# Fitting a two-helix binder to the glycine cleavage system H protein

The target is the glycine cleavage system H protein, which carries a lipoyl group between the enzymes that break down glycine. The binder is a 75-residue miniprotein. Structures and outcomes here are all computed: models generated each interface and predictions ranked it, and nothing was measured.

Target sequence: MEKDLKFTTSHEWVRDNGDGTVTVGISDHAQGLLGDVVFVDLPEVDDEVTTGEGFSLVESVKAASDIYSPVTGVIVEINEELEDSPELVNEEPYESGWIARIKLSDSSELESLIPSDTYLESLDEE

Starting binder sequence: MNVYALNPEELRLFIVEELMRAIRRGDRERVRIYRRMLKIYHRHRGGNDLSDPEDRRKLRQAQIQIHELLQRMQQ

The predicted pose of the binder on its target:
Amino acid sequence: MEKDLKFTTSHEWVRDNGDGTVTVGISDHAQGLLGDVVFVDLPEVDDEVTTGEGFSLVESVKAASDIYSPVTGVIVEINEELEDSPELVNEEPYESGWIARIKLSDSSELESLIPSDTYLESLDEE
Amino acid sequence: MNVYALNPEELRLFIVEELMRAIRRGDRERVRIYRRMLKIYHRHRGGNDLSDPEDRRKLRQAQIQIHELLQRMQQ
């Protein structure tokens, strides 16, 4: 599953949906660092986002952490299930724990993201 | 609890601690309400510089809304 994903240095993942949109969430490594997630501050549909911009936030028992957009575009869908079930970020970070879907303004930005194998190797060096 | 006496970090911790208590008790209605308080807190947060009037105004605005929710829970 994560083999097809791209990553950021701030531990967001990106799935190319193949239709000009991407799905975004936080990696399994990120949820482990955060601990139990108790709240997700979801963005709103139609919000414009820019690569590197904080667009969402996660509260865990340990801390609040911003989620940064890996791409430039417009939010077209949010995972409303996280309003009542934020623990899905911990339990299924690559599946039900997704945060938002973004319609790309510039699909070439996907080429700048970190391939899955490279990202996983970077975690071993920590 | 006097939410108006809390600085931004104290306010966040108060809400998070109460949310955790509600989760442990299985009190789903309180869980929903405390999560709404966190949304209010984060949407009205500014810097944490209480010497800045705009930051004090944003904090006060959040405190008023959170206070209303606390009062409604006690009814």

## How the starting design sits

Two binder helices lie across a mixed patch of the target. Its nonpolar part includes V38, F39, L57, V61 and P86, and its acidic part includes D41, E59 and D84.

Binder helix 1 places L19, M20 and I23 against the target's V38, with M20 also touching V61, while R12 forms a salt bridge with E59. Binder helix 2 does more varied work. R35 hydrogen-bonds to the target's backbone at V38 and D84 and lies along F39 and P86. L38 and K39 cover F39, and K39 also pairs with D41. H42 sits among F39, L57 and E59, and R43 reaches D41 and the backbone of L42.

Each step below tests one swap in the parent sequence, the best design so far. A swap is carried forward only if it comes out ahead.

## Helix 2 opposite D41 and E59

Step 1 was R43M, on binder helix 2. Predicted binding was essentially unchanged, and the parent sequence stayed as it was. R43 had made a salt bridge with the target's D41 and a hydrogen bond to the backbone of L42; M43 made no lasting contact. Binder K39 still paired with D41 and picked up a hydrogen bond to the backbone of L42, which may be why losing the arginine cost so little.

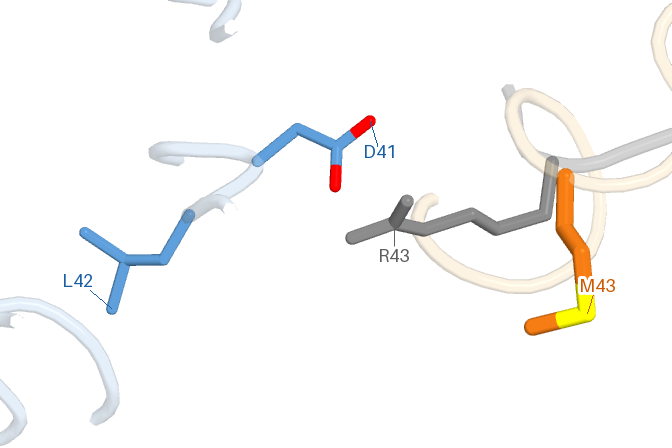
Close-up of R43M beside target residues D41 and L42, with the old side chain in gray, the new one in orange and the target in blue. Each close-up shows one of several predicted models, with close polar atoms joined by dashes; the text counts only contacts that most of the models share.

Step 2 was H42K, one position earlier on the same helix. It was a far poorer predicted binder, so H42 stayed. The histidine had rested against the target's F39 and L57 and hydrogen-bonded to E59. With lysine, the model no longer settled on a reliable placement. Lysine's positive charge could in principle suit E59, but its flexible chain probably doesn't replace an aromatic ring beside F39 and L57.

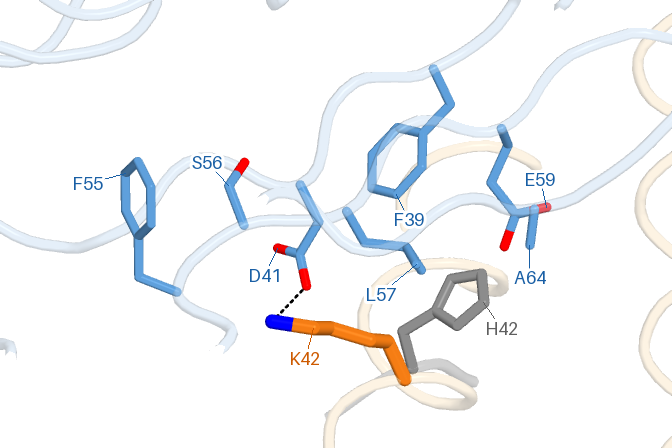
Close-up of H42K near target residues F39, D41, L57 and E59.

## Helix 1 by V38 and V61

Step 3, M20F, moved to binder helix 1. It came out level with the parent sequence in the prediction, and M20 was kept. The methionine had touched both V38 and V61 on the target, whereas the phenylalanine touched only V61. Elsewhere, K39 gained a hydrogen bond to the backbone of L42. A larger nonpolar side chain was tolerated here, but it brought no predicted gain.

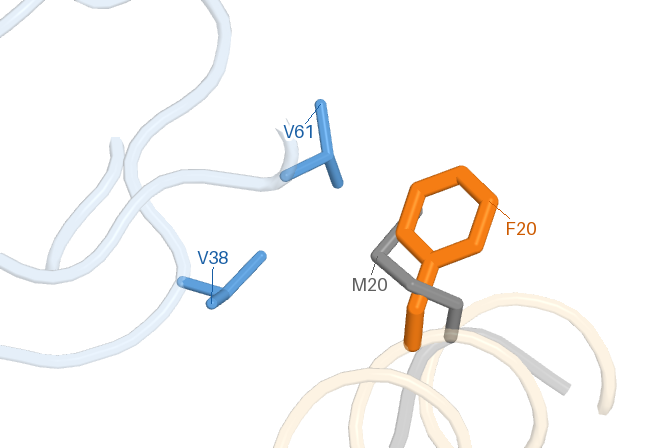
Close-up of M20F beside target residues V38 and V61.

## The patch around F39, L57 and E59

Step 4 returned to helix 2 with H42D, which was predicted to impair binding severely. The parent sequence did not change. Again the histidine's contacts with F39, L57 and E59 gave way to an interface the model could not place with confidence. Aspartate is small and negatively charged, and the target already has D41 and E59 nearby, so repulsion along with the lost ring contacts is a likely reason.

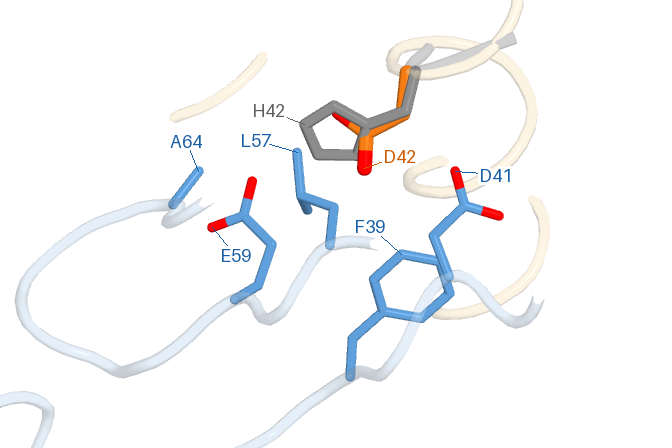
Close-up of H42D laid onto the earlier design's pose, near target residues F39, D41, L57 and E59.

Step 5 was H42Y, and it came out ahead in the prediction. The swap was carried forward, making Y42 part of the parent sequence. Tyrosine kept everything the histidine had, including the hydrogen bond to the target's E59, and added contact with D41. K39 also gained a hydrogen bond to the backbone of L42. Tyrosine pairs a larger aromatic ring with a polar hydroxyl, which plausibly suits a site that is part greasy and part acidic.

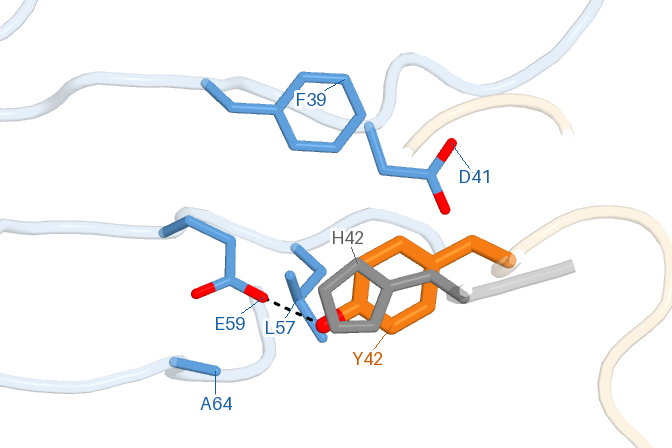
Close-up of H42Y among target residues F39, D41, L57 and E59.

Step 6, L38F, changed a helix 2 residue that rests against the target's F39. Predicted binding was greatly reduced, and L38 was retained. On paper the phenylalanine did more, touching E59 as well as F39. However, Y42 lost its contact with D41. The bulkier ring may have disturbed its neighbor, though that one lost contact hardly accounts for so large a drop.

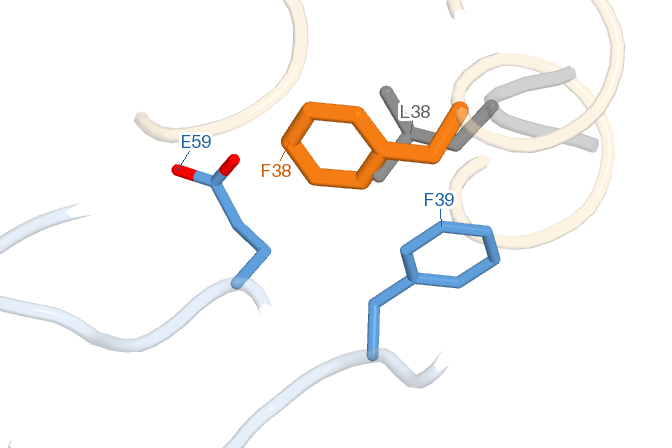
Close-up of L38F beside target residues F39 and E59.

Step 7 was L13I, on helix 1. It made next to no difference to predicted binding, and the parent sequence was kept. Neither leucine nor isoleucine had a lasting contact with the target. The two are also alike in size and greasiness, so a flat result is what one would expect.

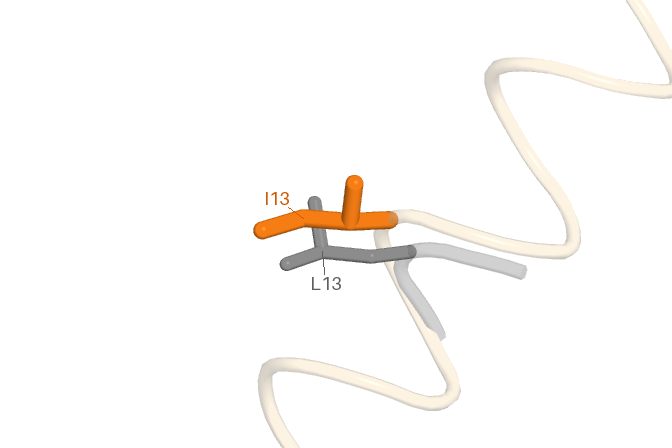
Close-up of L13I, with no target residue near enough to be drawn.

## The edge by V38, D84 and P86

Step 8 was R35Y, at the start of the binder's helix 2 contacts. Binding was predicted to be far weaker, and the arginine stayed. R35 had hydrogen-bonded to the target's backbone at V38 and D84 while lying against F39 and P86. With tyrosine, the modelled interface was no longer dependable. An aromatic ring may offer some greasy contact, but it lacks arginine's long, charged, multiply hydrogen-bonding end.

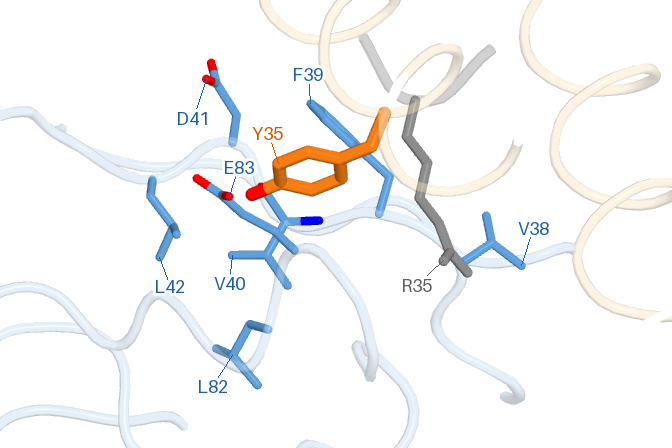
Close-up of R35Y near target residues V38, F39 and E83.

Step 9 was Y42R, swapping the tyrosine gained earlier for a positively charged residue. It fell far behind in the prediction, so Y42 remained. The arginine did form a salt bridge with the target's E59 and still touched L57, but contact with F39 and D41 was gone. L38 gained contact with E59, while K39 lost its hydrogen bond to the backbone of L42. Pairing charge with E59 apparently did not make up for the missing aromatic surface.

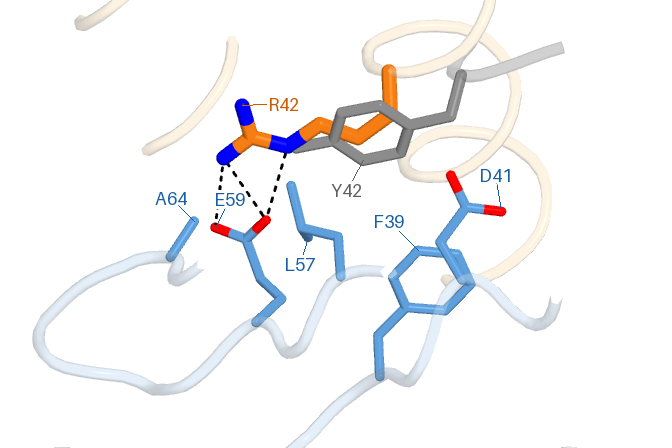
Close-up of Y42R near target residues F39, D41, L57 and E59.

Step 10 tried R35K, which keeps the positive charge. Even so, it was a much poorer predicted binder, and the parent sequence held. Where R35 had firm contacts, K35 made only fleeting ones with V38, F39, E83, D84 and P86 on the target. Positive charge alone seems not to be enough here; arginine's larger end group offers more ways to hydrogen-bond.

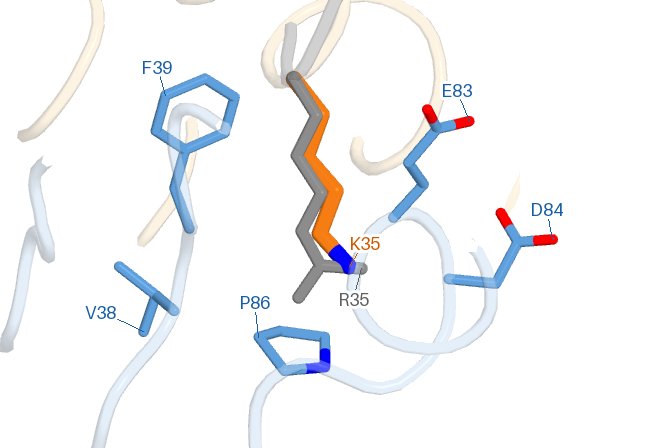
Close-up of R35K near target residues V38, F39, E83, D84 and P86.

Step 11 was L38G, which removes the side chain that rests against the target's F39. A large predicted loss followed, and the leucine was kept. The model found no trustworthy placement for this variant. Glycine gives up the nonpolar contact and also tends to loosen a helix, and either effect could contribute.

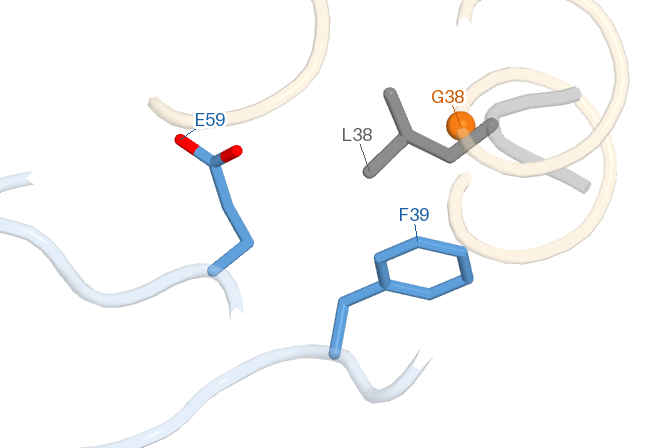
Close-up of L38G beside target residues F39 and E59.

## Helix 1 near E59 and V61

Step 12 was V16K, on helix 1. Predicted binding improved, and K16 joined the parent sequence. The valine had only grazed the target's E59. The lysine formed a salt bridge with E59 and a hydrogen bond to the backbone of S60. A long, positively charged side chain beside an acidic residue is a natural match, and it probably explains the gain.

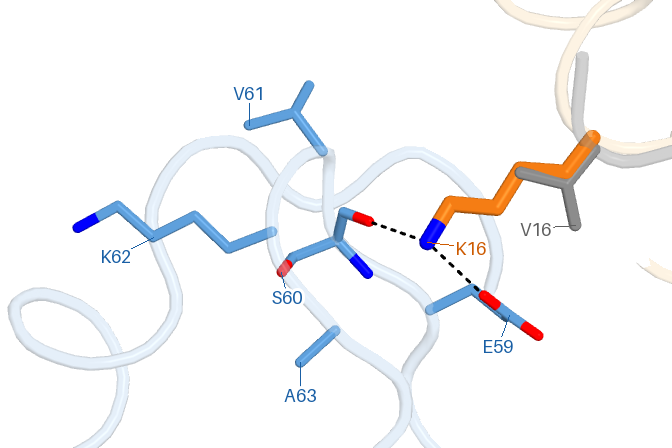
Close-up of V16K near target residues E59, S60 and V61.

Step 13 repeated L38F, now with K16 present. This time it was roughly even with the parent sequence, which still kept L38. The phenylalanine again touched both F39 and E59 on the target. Earlier the same swap had fared far worse, so its predicted effect depends on the surrounding sequence. The contacts don't settle why.

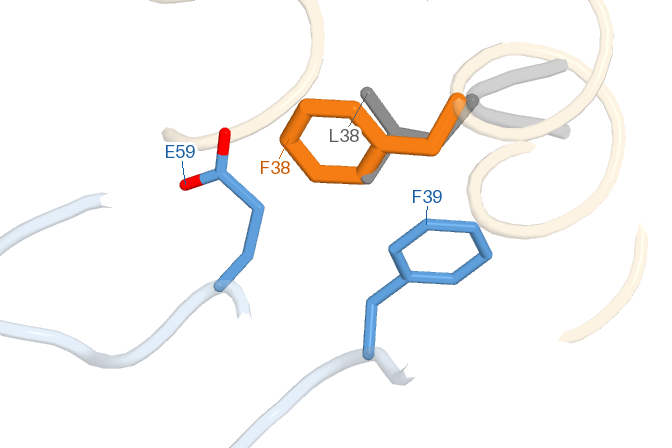
Close-up of L38F beside target residues F39 and E59, in the design that carries K16.

Step 14 was M20V, and it was a better predicted binder. V20 was carried forward. Both the methionine and the valine rested against the target's V61, so the listed contacts do not explain the improvement. Valine is smaller and less flexible, which may let it sit there at lower cost, but that is only a guess.

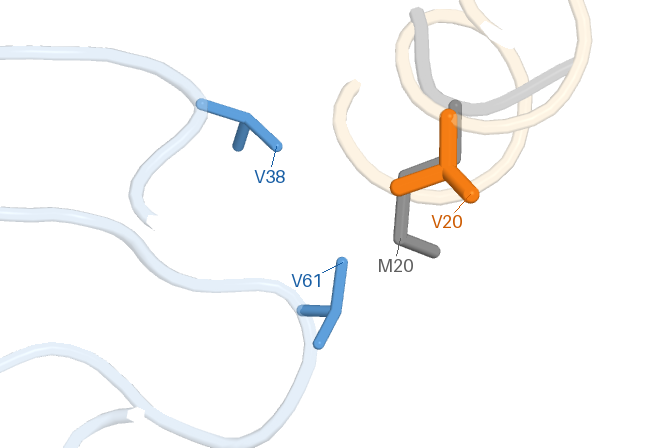
Close-up of M20V beside target residues V38 and V61.

Step 15 was V20F, at the same position. It came out behind in the prediction, and the valine stayed. The phenylalanine touched V38 as well as V61, so it made more contact with the target yet ranked lower. Its bulk may fit less comfortably, though the contacts alone don't show this.

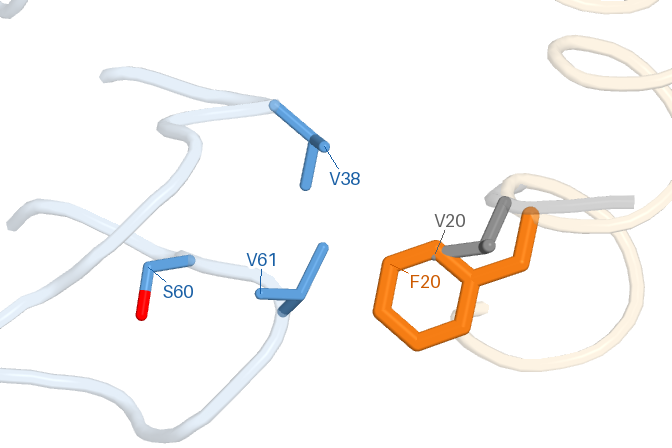
Close-up of V20F near target residues V38, S60 and V61.

## Position 35 beside the V38 strand

Step 16 was R35M, which was predicted to impair binding strongly, so R35 stayed. By now the arginine hydrogen-bonded to the target's backbone at V38 and lay against F39 and P86. Methionine kept both nonpolar contacts but lost the hydrogen bond. K39 also shifted its salt bridge from D41 to E83. Greasy contact without the polar one appears insufficient.

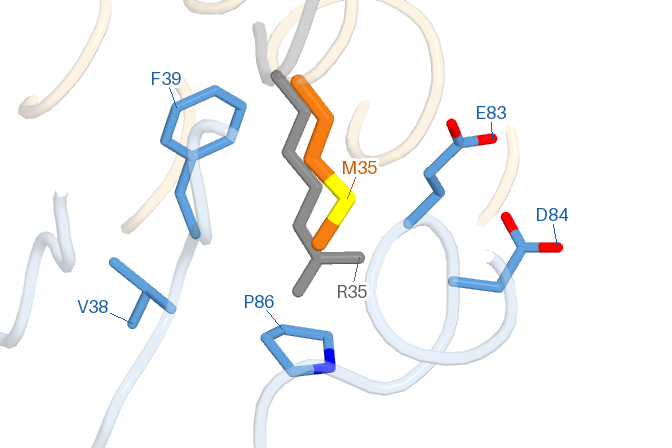
Close-up of R35M near target residues V38, F39, E83, D84 and P86.

Step 17 was R35H, and it too was a poorer predicted binder, leaving the arginine in place. The histidine held on to F39 and P86 and hydrogen-bonded to the target's backbone at both V38 and E83. Meanwhile, K39 lost its contact with F39. That loss may matter, but histidine's own contacts give no clear reason for the result.

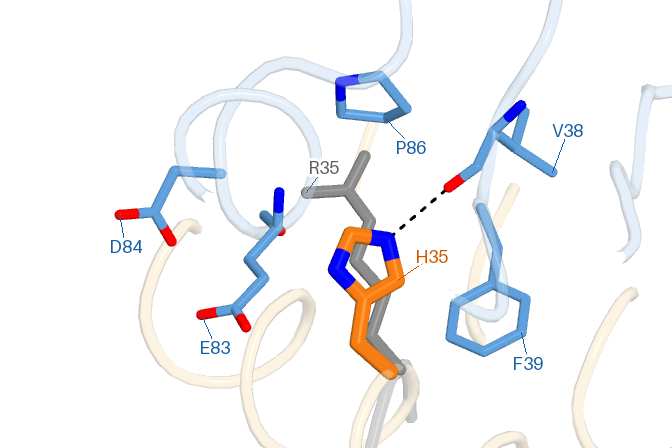
Close-up of R35H near target residues V38, F39, E83, D84 and P86.

## The best design

The overall best is the parent sequence after step 14, which carries H42Y, V16K and M20V. It is predicted to bind far better than the starting design.

Final binder sequence: MNVYALNPEELRLFIKEELVRAIRRGDRERVRIYRRMLKIYYRHRGGNDLSDPEDRRKLRQAQIQIHELLQRMQQ

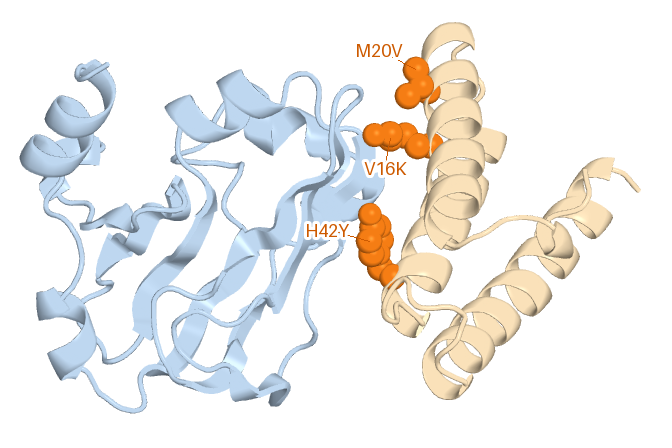
The whole final complex, with the target in pale blue, the binder in pale orange and the changed side chains as orange spheres.

In its model, R12, K16 and Y42 all engage the target's E59, K39 pairs with D41, and R45 forms a salt bridge with D66.

## What this target wants from a binder

The predictions favor an aromatic side chain with a polar group at binder position 42, where it can meet F39, L57 and E59 together. Tyrosine outranked histidine, while lysine, aspartate and arginine all fell far behind. Charge alone is a poor substitute there.

Position 35 favors arginine, which combines a hydrogen bond to the backbone of V38 with contact along F39 and P86. Lysine, methionine, tyrosine and histidine all ranked lower, so neither charge, greasy contact nor hydrogen bonding was enough by itself.

Position 16 favors a long, positive side chain that reaches E59. Position 20 favors a compact nonpolar one beside V61; valine ranked above both methionine and phenylalanine. At position 38, keep a nonpolar side chain against F39. Leucine is the safer choice, since phenylalanine's result varied with its surroundings and glycine did badly.

Positions 13 and 43 look more forgiving, judging by the single swap tried at each. The broader caution is that more contacts did not always mean better predicted binding: what counted was whether a side chain suited its spot without unsettling its neighbors.